Interviewer: What is the target, and where does the binder sit?

Designer: It is a histidine kinase from Eggerthellaceae, possibly just one domain. A 66-residue minibinder lies across a mostly helical site with both charged and nonpolar patches. All structures and binding outcomes here are computed predictions, not measurements.

Interviewer: The target sequence is: MTLETLYAHMDADYSESLRRIGGDERIVKYLRIMRRDPSFDALREAVESQDYRTAFRAAHTIKGASLNLGLTKLVDCSSKLTEALRPQEPNEAVAPLFKETERVYQEAITCIDALLDDTEER

The starting binder is: SATPETFAREVGAIFRRLGKDPAAAARALERLFERYRREVRPEDRGRVDDIYSRAMWGARIIKLDQ

A model of the two together, with the target as the first chain:
């Protein structure tokens, strides 16, 4: 797995993110940070328990990571989920938007794991 | 008055003041965000949300880089 292929999986512009972030090593560092971050587990748990305030905060963190890295597909779904969570009350759009965000997040994690297996990054 | 631009400036001030304490920075950011969400024009709320998202992630990067 290369960074270019990871970004292609995310419908993202690798060259734009490379210019803005300043190097492949820094991108990999940020991907590793996102990979370890507990916010997605917190989001899943909060959605399942209908804790919409906690879910909204966790969704914002995931959106922020995706904006920082330029992972366009994840930005798109996490932004829609954040908007569905904003009223902090039951909303039947939350479950399908969470499921889509989960699918895209897992795709990113799979790519990150494949990337890290091909390199000796700590 | 409360605008996305003044929010961004106050976010920057939080990181300058609390940059060595990511947990405190995140708490300050959350309180600032809640205030700005109430005070900004409705059409500006999306921009405030995006600034907050980037800032919350920024606080985690600072914590892990230390």
């Amino acid at each position: 797995m290369t960074l270019e292929t990871l970004y292609a999986h995310m419908d993202a512009d690798y060259s734009e993110s490379l210019r803005r972030i300043g190097g492949d090593e820094r991108i990999v560092k940020y991907l590793r940070i996102m990979r370890r971050d507990p916010s997605f587990d917190a989001l899943r748990e909060a959605v399942e328990s209908q804790d919409y305030r906690t879910a909204f905060r966790a969704a914002h963190t995931i959106k922020g990571a995706s904006l920082n890295l330029g992972l366009t597909k994840l930005v798109d779904c996490s932004s829609k989920l954040t908007e569905a969570l904003r009223p902090q009350e039951p909303n039947e759009a939350v479950a399908p938007l969470f499921k889509e965000t989960e699918r895209v997040y897992q795709e990113a994690i799979t790519c990150i794991d494949a990337l890290l297996d091909d390199t000796e990054e700590r | 008055s409360a605008t996305p631009e003044t929010f961004a400036r106050e976010v920057g001030a939080i990181f300058r003041r609390l940059g060595k304490d990511p947990a405190a920075a995140a708490r300050a950011l959350e309180r600032l965000f809640e205030r700005y969400r109430r005070e900004v024009r409705p059409e500006d709320r999306g921009r405030v949300d995006d600034i907050y998202s980037r800032a919350m992630w920024g606080a985690r990067i600072i914590k892990l880089d230390q």

In binder helix 3, Ser53 hydrogen-bonds to target His60 and touches Lys63. What does Ser53 to Asn do?

Designer: It is predicted to impair binding severely. No reliable pose emerges, perhaps because the larger side chain lacks room against the target helix.

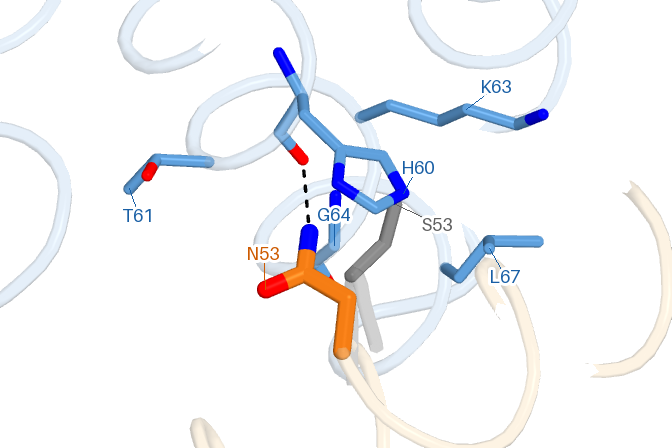
Ser53 to Asn near target His60 and Lys63, with the old side chain gray, the new one orange and target residues blue. In every panel, a dashed line is a polar contact in that particular model; the description keeps to bonds found in a majority of the models.

Interviewer: In helix 2, Arg37 rests against target Arg86. What about Arg37 to Trp?

Designer: That mutant ranks far higher and becomes the current lead. Tryptophan keeps the contact, probably replacing charge repulsion with an aromatic face that suits arginine. Binder Asp49 also gains bonds to target His60 and Lys63.

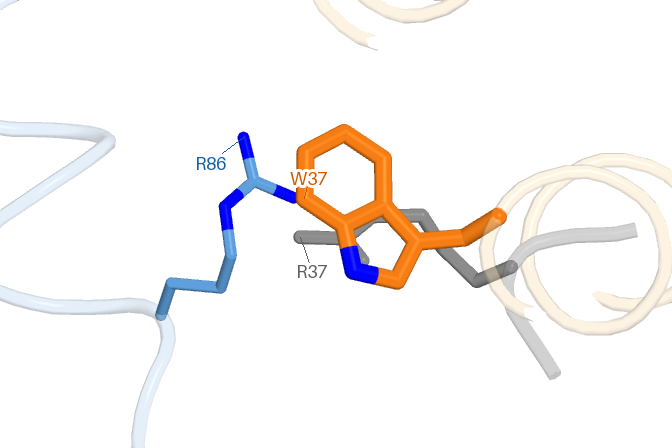
Arg37 to Trp beside target Arg86.

Interviewer: On the same helix, Glu30 forms salt bridges with target Arg53 and Arg57. How does Glu30 to Leu fare?

Designer: It is expected to be a much weaker binder. Leucine only grazes Arg57, and binder Glu34 loses its bridge to Arg53 too, suggesting this positive patch needs acidic partners.

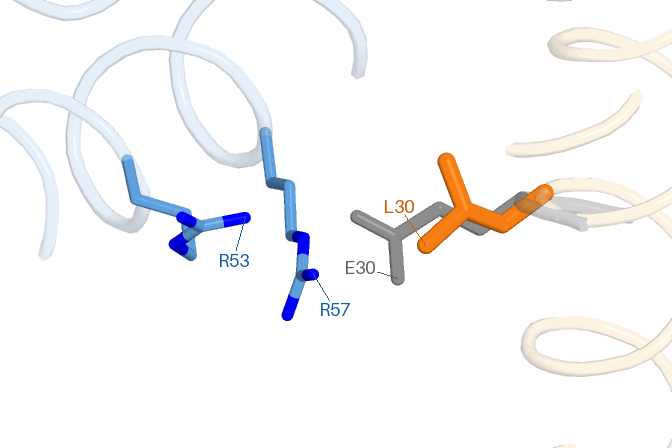
Glu30 to Leu facing target Arg53 and Arg57.

Interviewer: In helix 3, Asp49 hydrogen-bonds to target His60 and pairs with Lys63 and Arg86, though it sits near Glu83's like charge. And Asp49 to Pro?

Designer: It ranks far lower, without a dependable pose. Proline removes the charge and may also distort the helix.

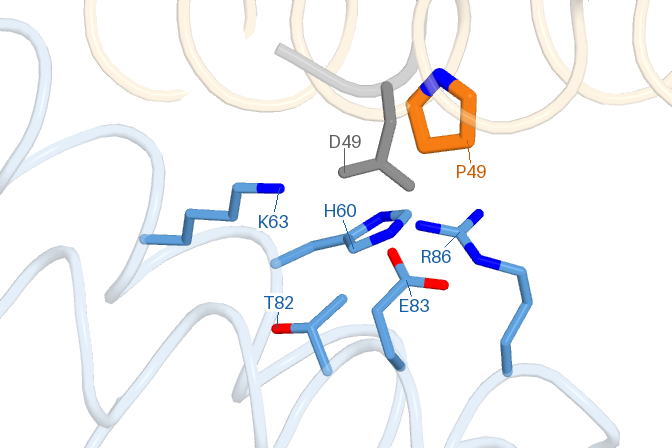
Asp49 to Pro among target His60, Lys63, Glu83 and Arg86.

Interviewer: Binder Tyr52 leans on target His60. What happens with Tyr52 to Glu?

Designer: That is expected to hurt. Glutamate still reaches His60 but probably covers it less well than a ring. Contacts with target Phe56 and Ile33 also drop away elsewhere.

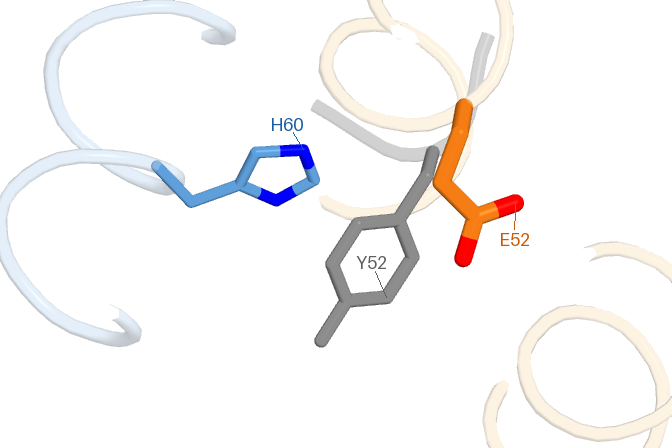
Tyr52 to Glu beside target His60.

Interviewer: Further along helix 3, Ile61 touches target Tyr30 and Ile33. What about Ile61 to Val?

Designer: It is predicted to improve binding, and joins Trp37 in the current lead. Valine retains only Ile33. A smaller group may fit more comfortably, but the contacts don't explain the gain.

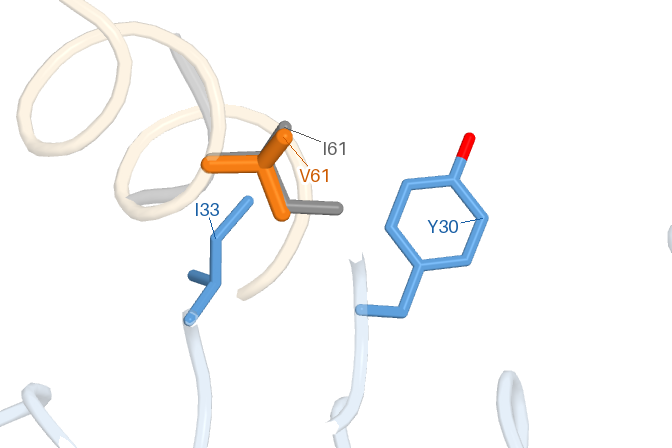
Ile61 to Val near target Tyr30 and Ile33.

Interviewer: Binder Arg54 touches target Leu67 and hydrogen-bonds to Asn68, close to the positive Arg20. How does Arg54 to Met compare?

Designer: It ranks lower. Methionine lies against Leu67 and Asn68 and bonds to the latter through its backbone. Losing the polar tip, along with binder Glu34's salt bridge, may outweigh any relief from repulsion.

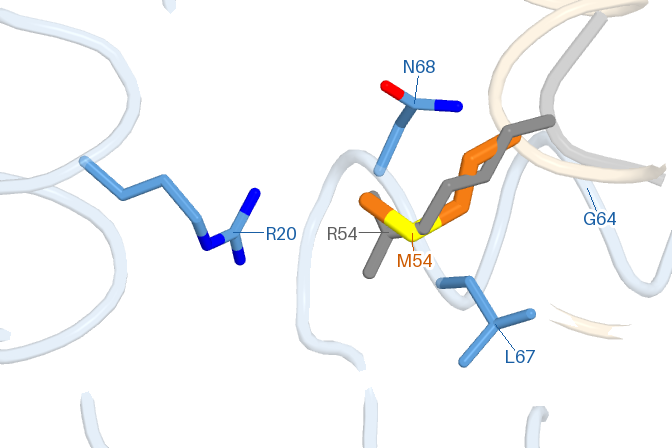
Arg54 to Met near target Arg20, Leu67 and Asn68.

Interviewer: Back at the tyrosine against target His60, what does Tyr52 to Arg do?

Designer: It is predicted to be tolerated, ranking about level, so the current lead keeps tyrosine. Arginine holds the His60 contact and adds a hydrogen bond, but binder Glu30 loses its salt bridges. These changes may cancel.

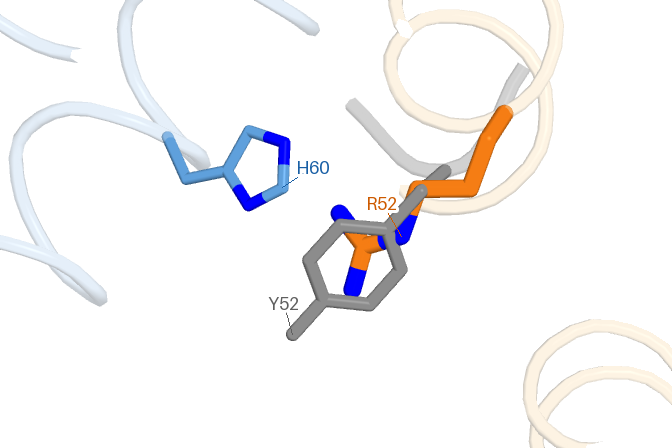
Tyr52 to Arg beside target His60.

Interviewer: Near the binder's C-terminus, Asp65 forms a salt bridge with target Lys29. What about Asp65 to Tyr?

Designer: This mutant is expected to be a weaker binder. The ring meets Lys29 and Ile33, which apparently fails to repay losing the bridge and binder Leu64's backbone hydrogen bond to target Arg36.

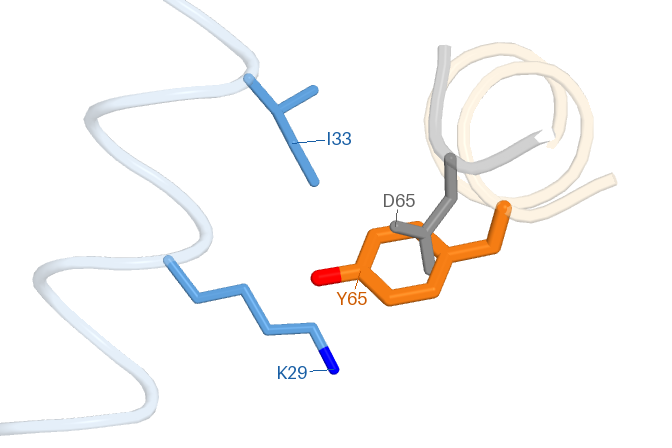
Asp65 to Tyr near target Lys29 and Ile33.

Interviewer: Binder Trp37 lies against target Arg86. What does the reversal, Trp37 to Arg, give?

Designer: It is predicted to be very damaging. Like charges meet again, and binder Asp49 loses its bonds to target His60 and Lys63. This suggests tryptophan also supports the neighboring polar network.

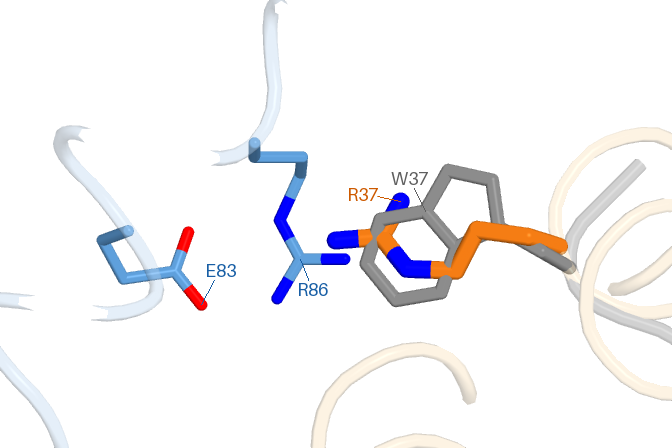
Trp37 to Arg near target Glu83 and Arg86.

Interviewer: Binder Asp65 still pairs with target Lys29. How about Asp65 to Leu?

Designer: That is expected to help, and the current lead now carries it alongside Trp37 and Val61. Leucine gives up the bridge and settles against target Ile33, plausibly extending the nonpolar patch formed by binder Val61 and Leu64.

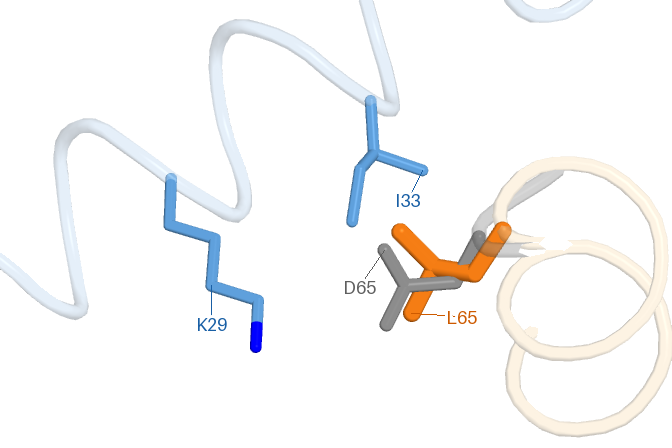
Asp65 to Leu near target Lys29 and Ile33.

Interviewer: Binder Trp57 spreads over target Met34, Thr61, Gly64, Ala65 and Asn68. What happens with Trp57 to Ser?

Designer: It ranks about the same, and tryptophan stays. Serine touches Gly64 and Ala65 and hydrogen-bonds to the Ala65 backbone, which may compensate for the lost surface.

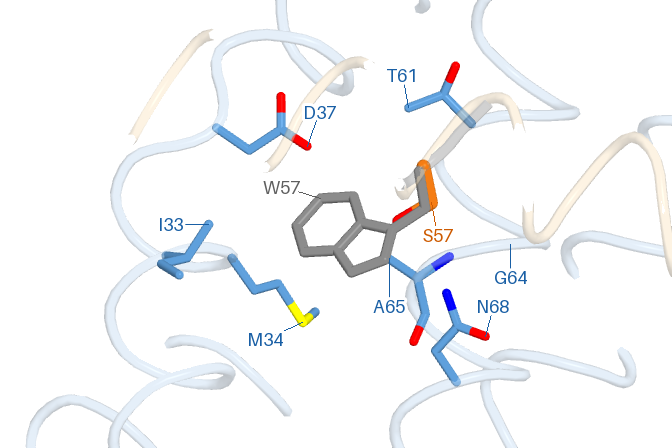
Trp57 to Ser near target Met34, Gly64, Ala65 and Asn68.

Interviewer: Binder Leu65 contacts target Ile33. And Leu65 to Phe?

Designer: It is predicted to impair binding greatly. Phenylalanine still meets Ile33, but binder Leu64 loses its hold on target Arg36 and Asp37. As with tyrosine here, the ring may displace its neighbor.

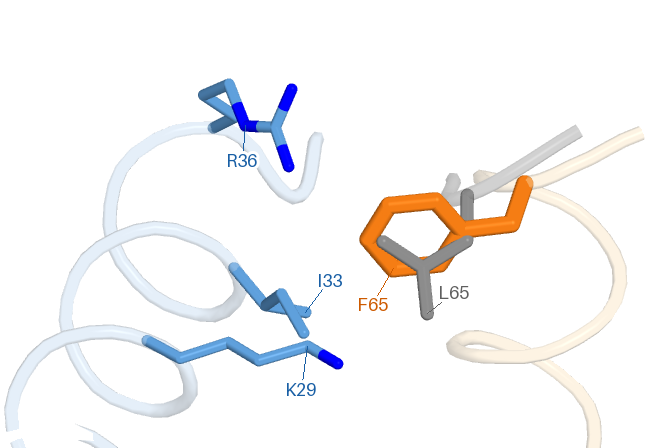
Leu65 to Phe near target Lys29, Ile33 and Arg36.

Interviewer: Binder Ser53 now nestles against target His60 and Lys63. What does Ser53 to Trp do?

Designer: The mutant ranks far lower. Tryptophan touches and hydrogen-bonds to His60, but binder Glu34, Tyr52 and Arg54 all lose interactions. Its bulk probably disturbs a close fit between the helices.

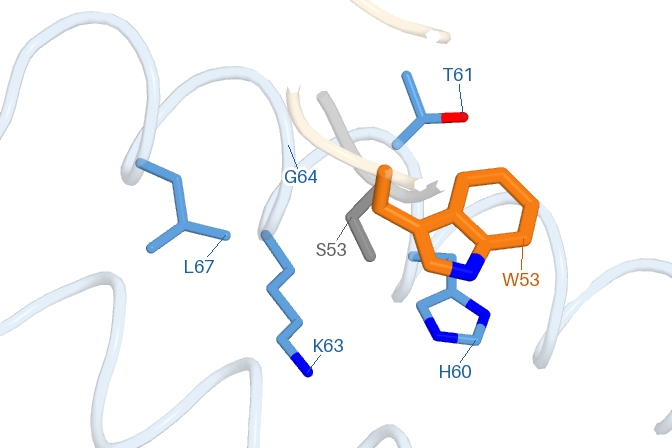
Ser53 to Trp near target His60, Lys63 and Gly64.

Interviewer: Binder Asp49 links target His60, Lys63 and Arg86. What about Asp49 to Tyr?

Designer: It is expected to hurt badly. The complex has no trustworthy arrangement, and a large neutral ring presumably cannot replace the salt bridges.

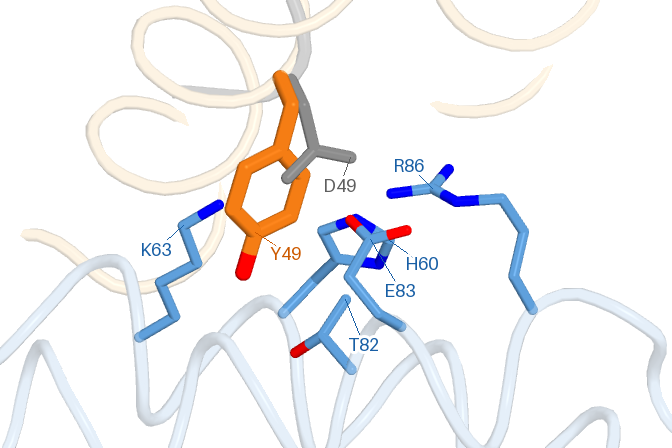
Asp49 to Tyr, laid onto the earlier design's pose, near target His60, Lys63 and Arg86.

Interviewer: With those same partners around the aspartate, how does Asp49 to His fare?

Designer: This too is predicted to be highly damaging, and its placement is uncertain. Proline, tyrosine and histidine all lack the negative charge, which is the likeliest shared cause.

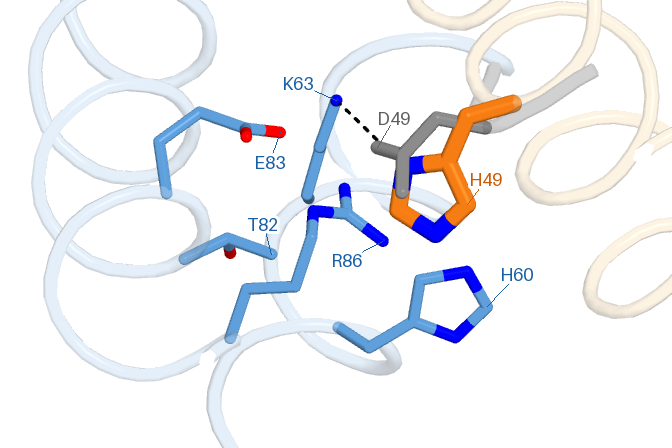
Asp49 to His near target His60, Lys63 and Arg86.

Interviewer: Binder Arg54, still near target Arg20, now hydrogen-bonds to Asn68 and the Leu67 backbone. What does Arg54 to Glu do?

Designer: Predicted binding is essentially unchanged, so arginine stays. Glutamate forms a salt bridge with Arg20 and still touches Leu67 and Asn68. The new attraction seems to balance the lost hydrogen bonds.

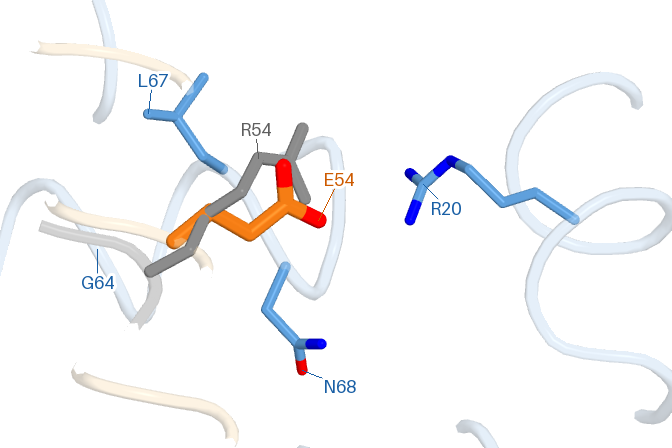
Arg54 to Glu near target Arg20, Leu67 and Asn68.

Interviewer: Binder Trp57 covers the surface around target Gly64 and Ala65. How about Trp57 to Ile?

Designer: It is expected to be a far weaker binder, with no convincing pose. Since serine is tolerated, lost size alone is an unlikely cause. Isoleucine branches near the backbone and may crowd the target helix.

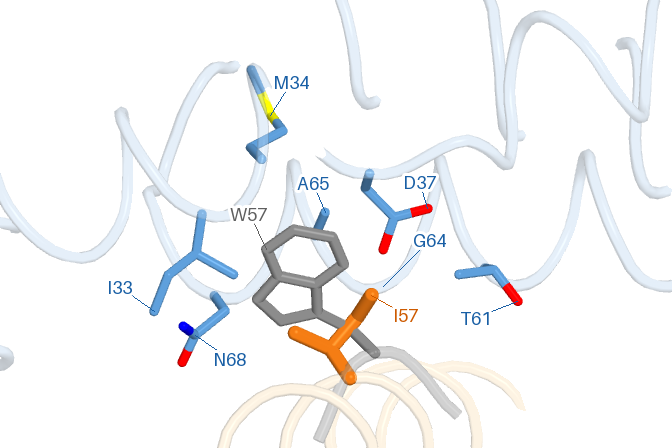
Trp57 to Ile near target Met34, Gly64, Ala65 and Asn68.

Interviewer: And Arg54 to Tyr, replacing the arginine bonded to target Leu67 and Asn68?

Designer: It ranks much lower. Tyrosine touches both but makes neither arginine's hydrogen bonds nor glutamate's salt bridge. Together with methionine, it suggests this side chain needs to engage a polar partner.

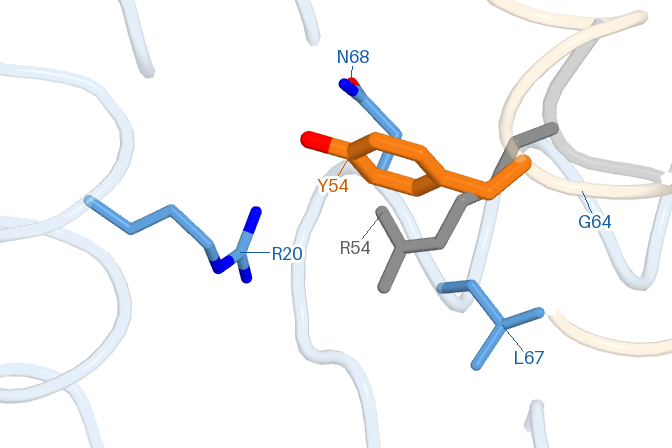
Arg54 to Tyr near target Arg20, Leu67 and Asn68.

Interviewer: Which design ranks highest overall?

Designer: The one combining Arg37 to Trp, Ile61 to Val and Asp65 to Leu. It ranks far above the start and has a confidently predicted interface.

Its sequence is: SATPETFAREVGAIFRRLGKDPAAAARALERLFERYWREVRPEDRGRVDDIYSRAMWGARVIKLLQ

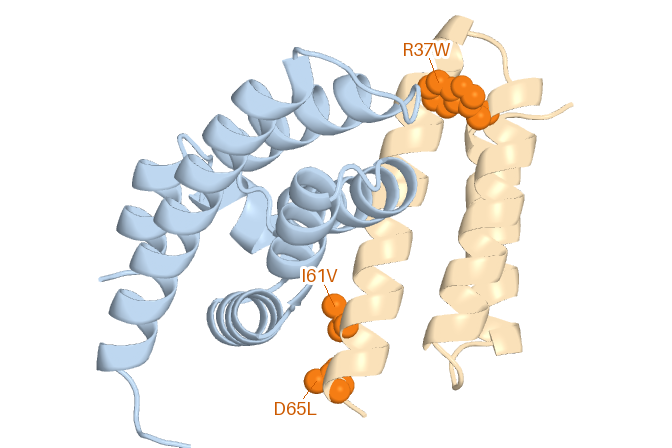
The whole final complex, with the target pale blue, the binder pale orange and the changed side chains Trp37, Val61 and Leu65 as orange spheres.

Interviewer: So what does this target want from a binder?

Designer: The predictions favor acids facing its positive residues: binder Glu30 against target Arg53 and Arg57, and binder Asp49 against target Lys63 and Arg86. They prefer tryptophan to arginine at binder position 37, and modest aliphatic groups, Val61 and Leu65, around target Ile33.

In the middle of binder helix 3, they favor a small serine at 53 and allow tyrosine or arginine at 52, arginine or glutamate at 54, and tryptophan or serine at 57. They argue against removing the acids at 30 and 49, enlarging 53, or placing glutamate at 52, methionine or tyrosine at 54, isoleucine at 57 or an aromatic ring at 65.